# Design review: a minibinder for an iron-sulfur cluster assembly accessory protein

A phenylalanine on a strand near the target's C-terminus marked this site, offering both an aromatic ring to pack against and a backbone to hydrogen-bond with. The target was an iron-sulfur cluster assembly accessory protein from Cytophagales, and its partner was a 94-residue minibinder.

Target sequence: MFENLHPVTISARAAEEIQKTMKTKNIPAGYGLRVGVKGGGCGGVSLLIGFDKPKNSDLIYTISDIPVLVDKKHTLYVMGKEVDYYEGEDANGFVFVEPINQIPKEPV

Starting binder sequence: GGLLYPFTVKFESNGKKREVDFIIVREYDEDDDDDDDKFYIEPPKPYPRDENGNKILSEEEIKQVLNIVKKIFKANGLKFTKKVEEAIKKFLSQ

Co-folded model of the target and the binder:
């Protein structure tokens, strides 16, 4: 059924940070977490993460009380992606998780 | 509107760790998905202070922040233009 189409997941760490960000960083009420793509020219497509207003073309569902927004035309590009939160020495920010449950971390 | 991407820049100056929070705003382009010039960066909140509580960063701290933001822009497929660079310098000098 179409209700079980959840193309994107969110790690526990990212969910905590998203909830905190939406309360403390001037994200407008009614916004959700958008996962999508940009580009499509010679350089290919890039994945996008950010906070955005819902659109009529969005698939909308909830994870950990977070509204997730995926434009229906982007669904296949983002299928199976997971949002995580990177905490590094130089920066913190939202990222996509590499598929770590595949058998090897060594591609080839 | 626009798509809001918050991130935190961390750097070290004078033996102290410092953080600056930014939001990149990517404007919607209804006609062309390849237009990379449709974004800007908001002022940091709160504005950073130095060790003495002043509102500005040193020139070295500003350079460190700019270098890190350049890397974040590259990782997100964004051009780090002179307009963006000048905006950040202005925000961090106040």
């Amino acid at each position: 059924m179409f209700e079980n189409l959840h193309p994107v997941t969110i790690s526990a760490r990212a969910a905590e940070e998203i909830q905190k960000t939406m309360k403390t960083k001037n994200i407008p009420a009614g916004y959700g977490l958008r996962v999508g793509v940009k580009g499509g020219g010679c350089g290919g497509v890039s994945l996008l993460i950010g906070f955005d207003k819902p659109k009529n073309s969005d698939l909308i569902y909830t994870i950990s009380d977070i509204p997730v927004l995926v434009d229906k035309k982007h669904t296949l590009y983002v299928m199976g992606k997971e949002v995580d939160y990177y905490e590094g020495e130089d920066a913190n920010g939202f990222v996509f998780v590499e598929p770590i449950n595949q058998i090897p971390k060594e591609p080839v | 509107g626009g798509l809001l991407y918050p991130f935190t820049v961390k750097f070290e100056s004078n033996g102290k760790k410092r953080e600056v929070d930014f939001i990149i705003v990517r404007e919607y382009d209804e006609d062309d998905d390849d237009d990379d010039d449709k974004f800007y960066i908001e002022p940091p909140k709160p504005y950073p202070r130095d060790e003495n509580g002043n509102k500005i960063l040193s020139e070295e701290e500003i350079k460190q922040v700019l270098n890190i933001v350049k890397k974040i822009f590259k990782a997100n497929g964004l051009k780090f233009t002179k307009k963006v660079e000048e905006a950040i310098k202005k925000f961090l000098s106040q």

All structures and binding changes were computed predictions, not measurements.

That phenylalanine, target Phe94, met Tyr5 on the binder's first strand. Along the same strand, Leu3 lay against target Arg34, Leu48, Gly50 and Asp52, while Leu4, Thr8 and Lys10 paired backbone to backbone with target Phe51, Asn92 and Asp90, respectively. Each mutant was built from and compared with the reference, meaning the best design up to that point.

## L3Y, L4F and D35I

The binder carrying L3Y, L4F and D35I matched the reference in predicted binding. Binder Tyr3 kept target Leu48 and Asp52 but gave up Arg34 and Gly50, while the larger Phe4 added target Pro28 to its packing against Ile27 and Tyr31. Loss and gain may have cancelled. Ile35, in an acidic binder loop, made no lasting contact. The starting design remained the reference.

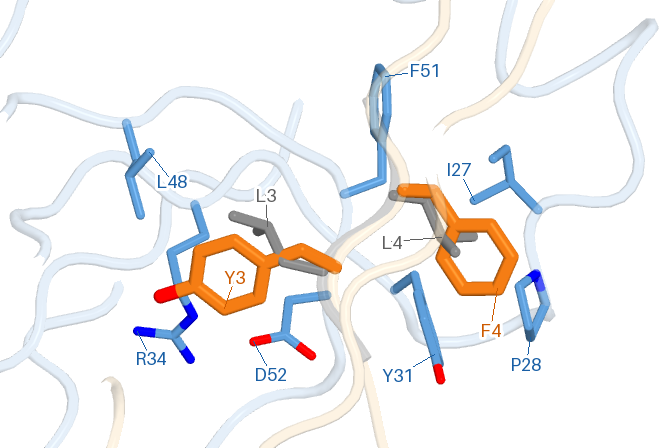
L3Y and L4F, with old side chains in gray, new ones in orange, and target residues including Pro28, Leu48 and Asp52 in blue. Throughout, dashed lines are the polar contacts of just the one model drawn; only those that persist from model to model count as bonds in the text.

## Y5V and K71M

Here Y5V and K71M lowered predicted binding. Binder Tyr5 had packed against target Phe94 and hydrogen-bonded to its backbone. Valine, short and without a hydroxyl, only grazed target Ile49 and Gly50. This seemed the likelier cause, since K71M in the binder's first helix removed just a marginal contact with target Asp90. Neither mutation was kept.

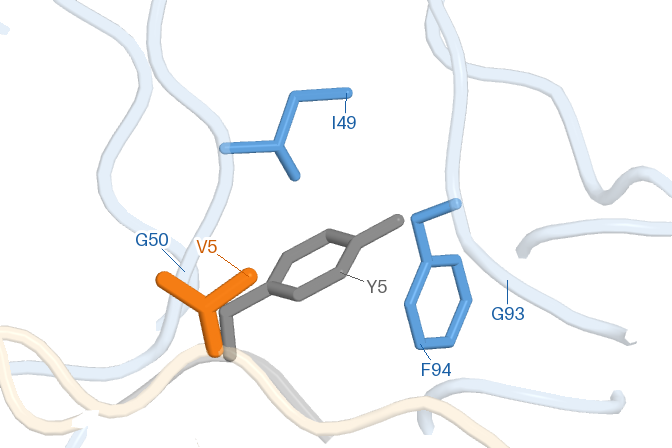
Y5V beside target Ile49, Gly50 and Phe94.

## R26D and I68G

With R26D and I68G in place, the target was predicted to be engaged about as well as by the reference. On the binder's second strand, position 26 exchanged packing against target Leu48 for a salt bridge with target Lys38. In the helix, glycine lost most of the contact that Ile68 had made with target Asp90. The new charge pair may have offset the lost packing, and the reference stood.

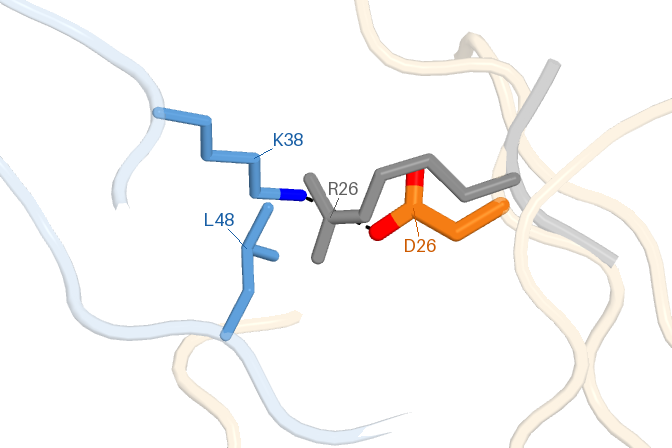
R26D with target Lys38 and Leu48.

## L3I and K10A

Modelling L3I and K10A suggested much poorer binding. The binder could not be placed reliably, so no new contacts could be read. Alanine lacks the reach and polar tip that Lys10 had offered the target's Gly88 to Asn92 stretch, and a branched Ile3 might fit differently over target Leu48 and Gly50. The effects could not be separated, and both mutations were dropped.

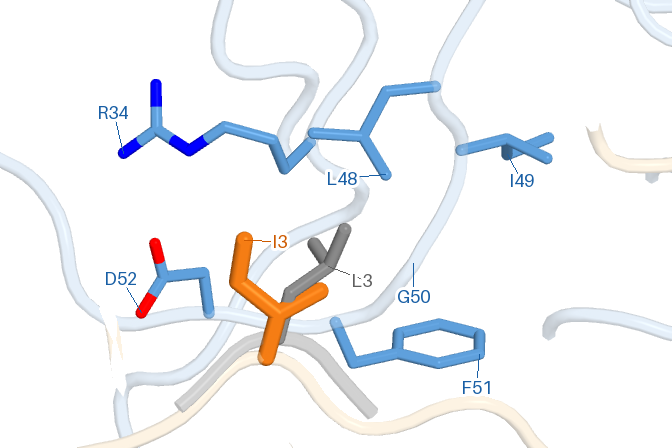
L3I near target Arg34, Leu48, Gly50 and Asp52.

## L4F, R26W and I72S

Predicted affinity with L4F, R26W and I72S declined steeply from the reference, and no trustworthy complex emerged. L4F had been tolerated earlier, which cast suspicion on the bulky tryptophan near target Leu48, or on the polar serine where binder Ile72 had covered target Ala91. The mutant was set aside.

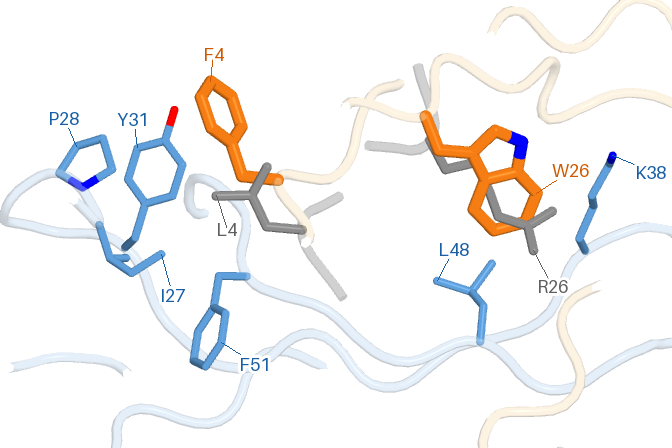
L4F and R26W with target Ile27, Tyr31, Lys38 and Leu48.

## K10N and I23W

The mutant carrying K10N and I23W fell far short of the reference in predicted binding and was not kept. Binder Asn10 preserved lysine's contacts with target Gly88, Asp90 and Asn92. On the second strand, Trp23 gained packing against target Lys25 and Ile27, while binder Leu4 lost target Tyr31. These modest changes did not explain so large a drop.

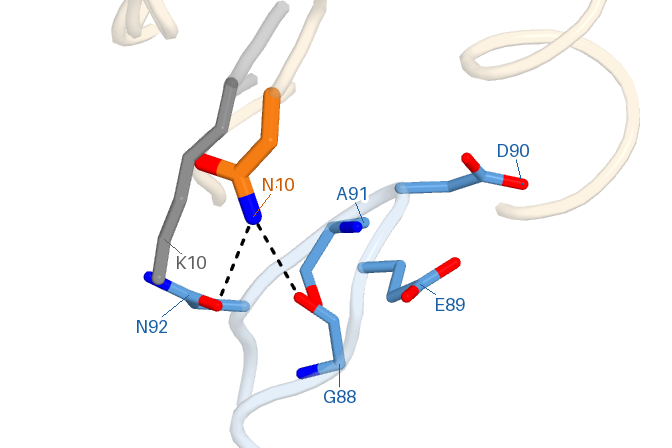
K10N against target Gly88, Asp90 and Asn92.

## L3R, K10L and Y28W

Together, L3R, K10L and Y28W sharply lowered predicted binding, leaving no dependable model of the complex. Each had a plausible cost: Arg3 brought positive charge toward target Arg34, Leu10 removed it beside the target's acidic loop, and Trp28 removed a binder loop tyrosine that had hydrogen-bonded to target Asp52. None was carried forward.

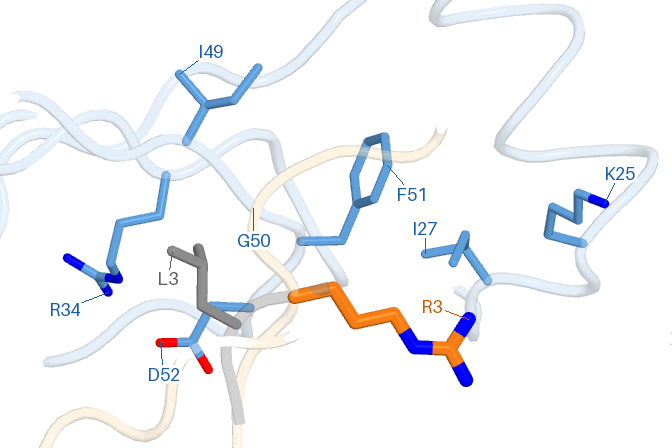
L3R near target Arg34, Gly50 and Asp52.

## T8I and L78M

With T8I and L78M in place, modelled binding was better than for the reference. Binder Ile8 kept the backbone hydrogen bond to target Asn92 and added packing against it. In a binder loop, Met78 reached target Leu47 and Ile49, where leucine had made no steady contact. Binder Leu3 and Tyr5 also gained target Ile49, and binder Pro6 gained Phe94, although Ile72 left target Ala91. Broader nonpolar packing probably helped, but neither mutation was tested alone. This mutant became the reference.

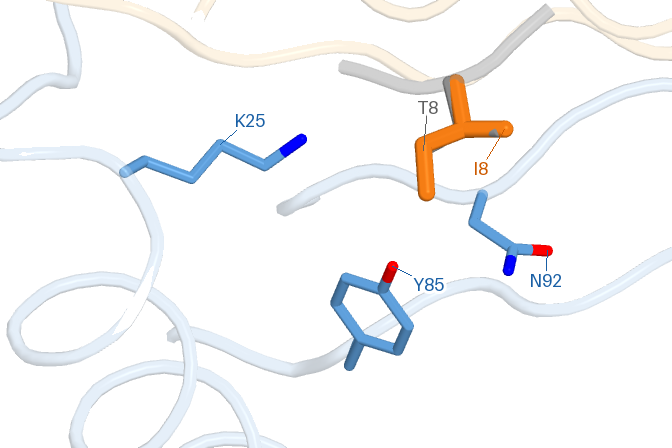
T8I with target Lys25, Tyr85 and Asn92.

## K10H, P44Q and M78W

The prediction for K10H, P44Q and M78W pointed to far poorer binding. Binder His10 kept the backbone pairing with target Asp90 but lost the hydrogen bonds to Gly88 and Asn92. In the binder's loops, Gln44 lost proline's packing against target Lys25, and Trp78, perhaps too bulky, came away from target Leu47 and Ile49. Any of these losses could have mattered, and the reference was retained.

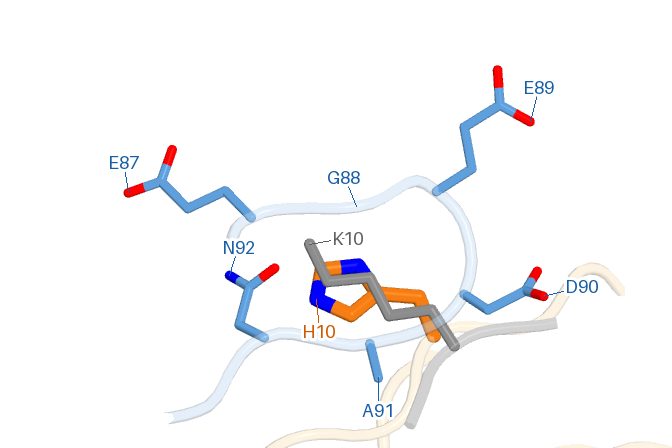
K10H beside target Gly88, Glu89, Asp90 and Asn92.

## D32G and D34P

Computed affinity declined with D32G and D34P, both in the binder's acidic loop. Position 32 had no stable contact before or after. Pro34 traded aspartate's hydrogen bond to target Gly39 for a backbone bond to Lys38 and packing against Leu48. The binder also shifted, taking Leu3 off target Leu48 and Ile49, and Pro6 off target Phe94. That disturbance may have outweighed the local gains, and the pair was dropped.

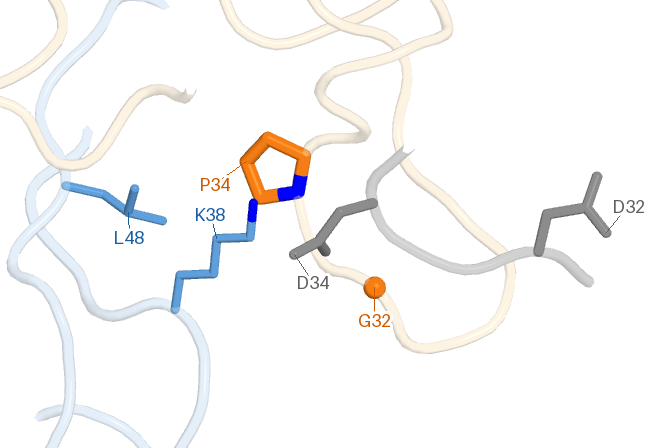
D34P and D32G with target Lys38 and Leu48, the old binder laid onto the new pose.

## I8D and V9Q

The binder carrying I8D and V9Q was predicted to underperform the reference by a wide margin. Asp8 lost both backbone pairing and packing with target Asn92, although Gln9 picked up contacts there. Binder Tyr5 and Lys10 also lost their hydrogen bonds to target Phe94 and Gly88, suggesting that the polar pair had unsettled much of the first strand. Neither was kept.

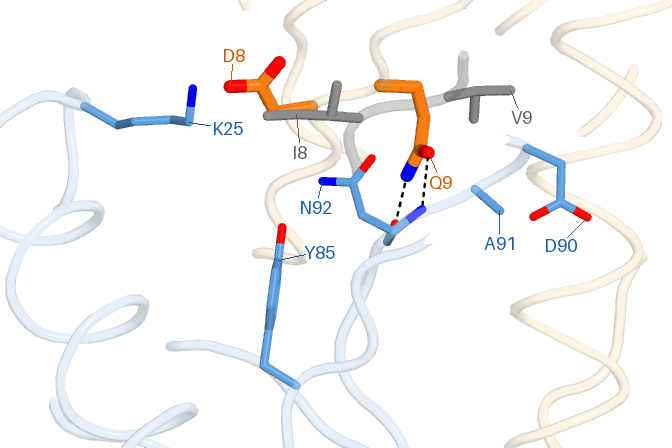
I8D and V9Q near target Lys25, Ala91 and Asn92.

## Y5I and F7L

Here Y5I and F7L weakened computed binding. Binder Ile5 lost the hydrogen bond to target Phe94 and only brushed Ile49, while position 7 skimmed target Asn92 with either side chain. The parallel with Y5V implicated the missing tyrosine. The reference was unchanged.

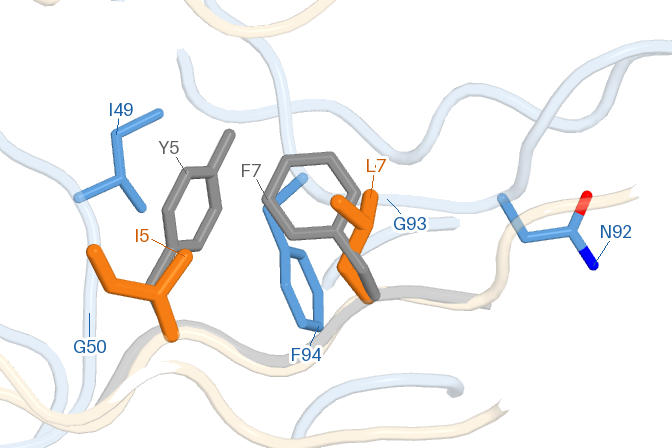
Y5I and F7L with target Ile49, Asn92 and Phe94.

## K10E, R26Y and P44Q

With K10E, R26Y and P44Q in place, the target was expected to be bound less well. Binder Glu10 retained only the backbone pairing with target Asp90, as might follow from placing an acid beside Glu89 and Asp90. Binder Tyr26 gained a hydrogen bond and packing with target Lys38, but Gln44 loosened from target Lys25, and binder Tyr28 lost its hydrogen bond to target Asp52. The mutant was not adopted.

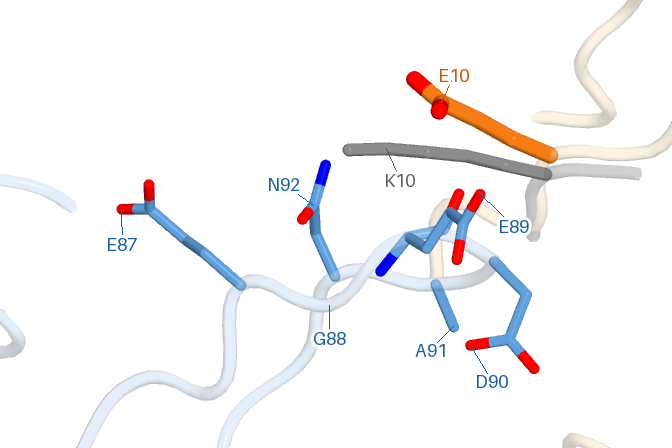
K10E beside target Glu89, Asp90 and Asn92.

## L4Y, F7L and G77S

Modelling L4Y, F7L and G77S suggested better binding. Binder Tyr4 kept its backbone bond to target Phe51 and its packing against Ile27 and Tyr31, while exchanging packing against Phe51 for Pro28. In a binder loop, Ser77 added packing to glycine's backbone pairing with target Leu47, as Met78 lost that contact. Leu7 stayed peripheral, and binder Ile72 regained target Ala91.

Phe4 had made the same contacts as Tyr4 in a neutral mutant, so the ring could not be given the credit on its own. All three mutations entered the new reference.

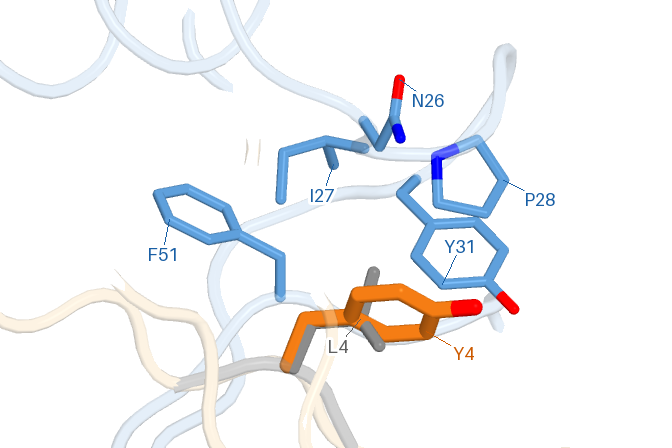
L4Y against target Ile27, Pro28, Tyr31 and Phe51.

## N14K, D34P and P44A

Predicted affinity with N14K, D34P and P44A showed no real departure from the reference, which stayed. Among these binder loop positions, 14 remained off the interface, Pro34 settled against target Lys38 and Gly39, and Ala44 preserved proline's packing against target Lys25. Binder Asp32 lost a salt bridge with target Lys73 at no evident net cost.

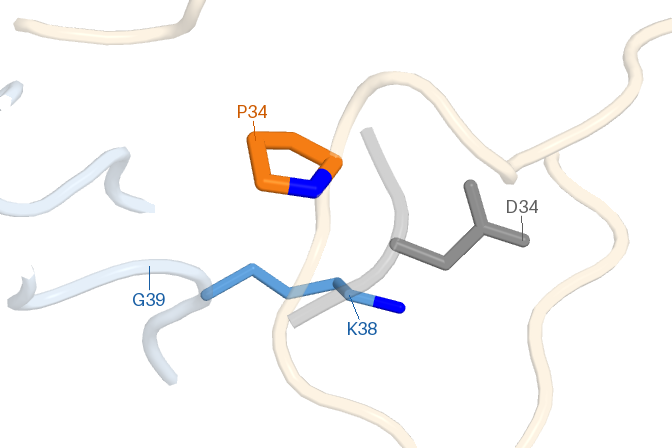
D34P with target Lys38 and Gly39, the old binder superimposed on the new pose.

## D34P and A75M

The mutant carrying D34P and A75M was level with the reference in modelled binding. Binder Pro34 firmed up a faint contact with target Lys38, and Met75 reached from the helix to target Tyr86, which alanine had not done. The salt bridge from binder Asp32 to target Lys73 was again lost. The added packing brought no net benefit and was not kept.

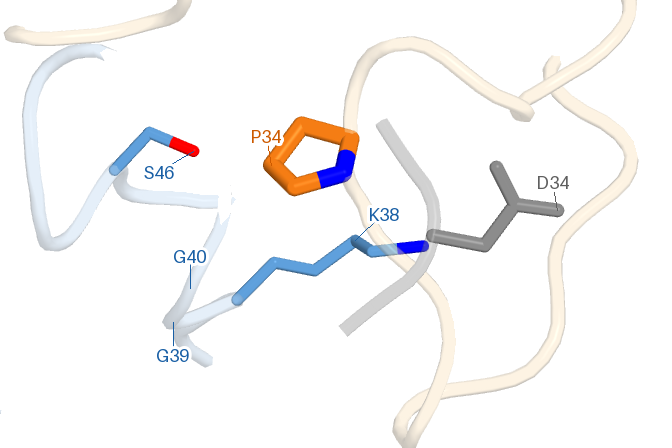
D34P near target Lys38, Gly39 and Ser46, the old binder overlaid on the new pose.

## D31Y, D33E and I68V

Here D31Y, D33E and I68V kept predicted binding steady. Binder Tyr31 lost a glancing contact with target Lys38, and Glu33 took over from Asp32 in pairing with target Lys73. In the helix, the smaller Val68 still rested against target Asp90. The interface appeared largely conserved, and the reference stood.

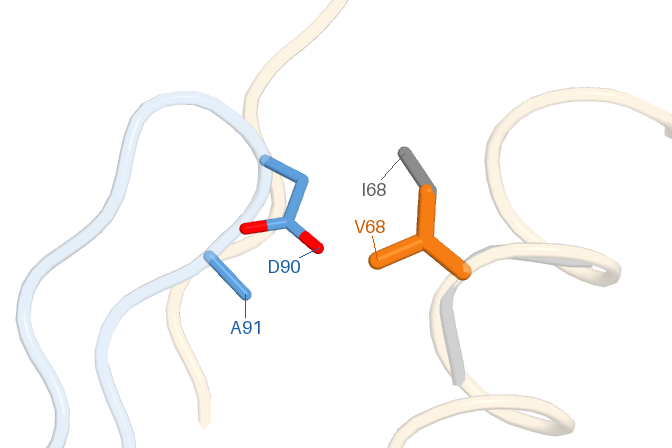
I68V with target Asp90 and Ala91.

## Y5I and D34P

With Y5I and D34P in place, predicted binding was worse than for the reference. Binder Ile5 lost tyrosine's packing and hydrogen bond at target Phe94 and scarcely reached Ile49, while Pro34 again met target Lys38. D34P had appeared in neutral mutants of this same reference, making Y5I the probable cause. The mutant was discarded.

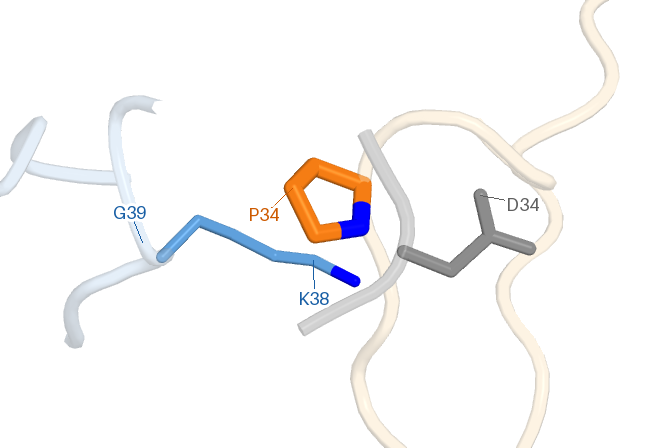
D34P beside target Lys38 and Gly39.

## L3F, Y5V and D33T

The prediction for L3F, Y5V and D33T indicated much poorer binding. Binder Phe3 kept all of leucine's partners and Thr33 stayed off the target, but Val5 lost target Phe94 and most of its contact with Ile49. Farther away, binder Pro44, Ile72 and Asn76 parted from target Lys25, Tyr86 and Val95, respectively. Losing the tyrosine probably contributed, though it may not account for the whole drop. None of these mutations was kept.

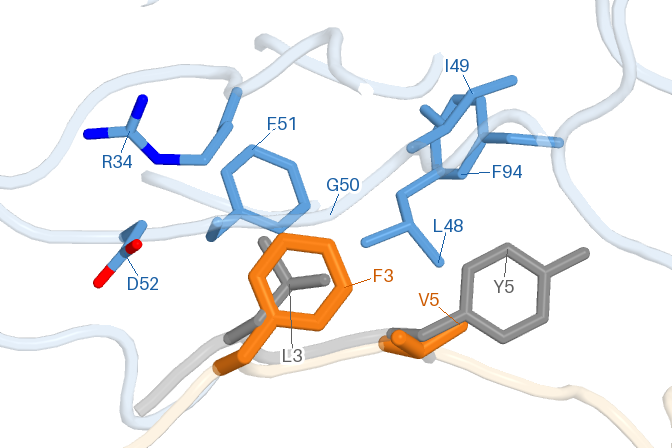
L3F and Y5V with target Arg34, Leu48, Ile49 and Phe94.

## The best design

The best design arose from the L4Y, F7L and G77S mutant, which had inherited T8I and L78M. It was predicted to bind better than the start, with a confidently modelled interface.

Final binder sequence: GGLYYPLIVKFESNGKKREVDFIIVREYDEDDDDDDDKFYIEPPKPYPRDENGNKILSEEEIKQVLNIVKKIFKANSMKFTKKVEEAIKKFLSQ

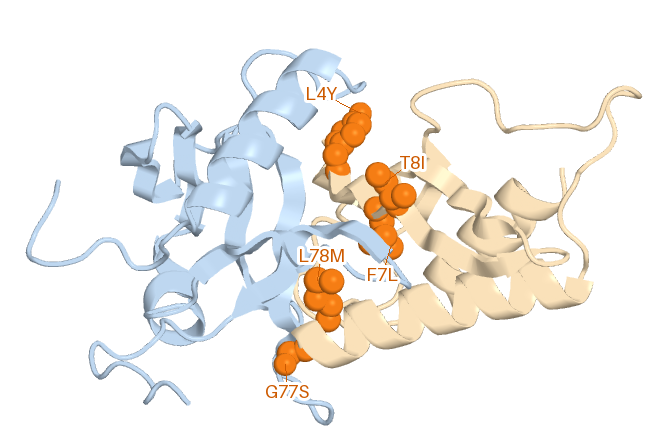
The final complex, with the target in pale blue, the binder in pale orange and side chains that differ from the start as orange spheres.

## What this target wants

The predictions favored a binder strand paired with the backbone of target Phe51, Asn92 and Asp90. On that strand, the strongest case was for Tyr5, whose ring covered target Ile49 and Phe94 and which hydrogen-bonded to the Phe94 backbone. Next came Lys10, long and positive beside the target's acidic loop. Every mutant replacing either fared worse, although each carried other mutations too.

Around these, the favored design had leucine at binder position 3, tyrosine at 4 against target Ile27, Pro28 and Tyr31, and nonpolar isoleucine at 8 against target Asn92. A small Ser77 and a flexible Met78 covered target Leu47 and Ile49. The gains came in groups, so individual shares remained unknown.

The predictions argued against valine or isoleucine at binder position 5, the polar aspartate and glutamine pair at 8 and 9, and loop changes that displaced the first strand. Tryptophan at 23, 26, 28 or 78 and glutamine at 44 appeared only in losing combinations, a weaker warning. Binder position 68 tolerated smaller side chains, and extra contacts with target Lys38 never came with better predicted binding.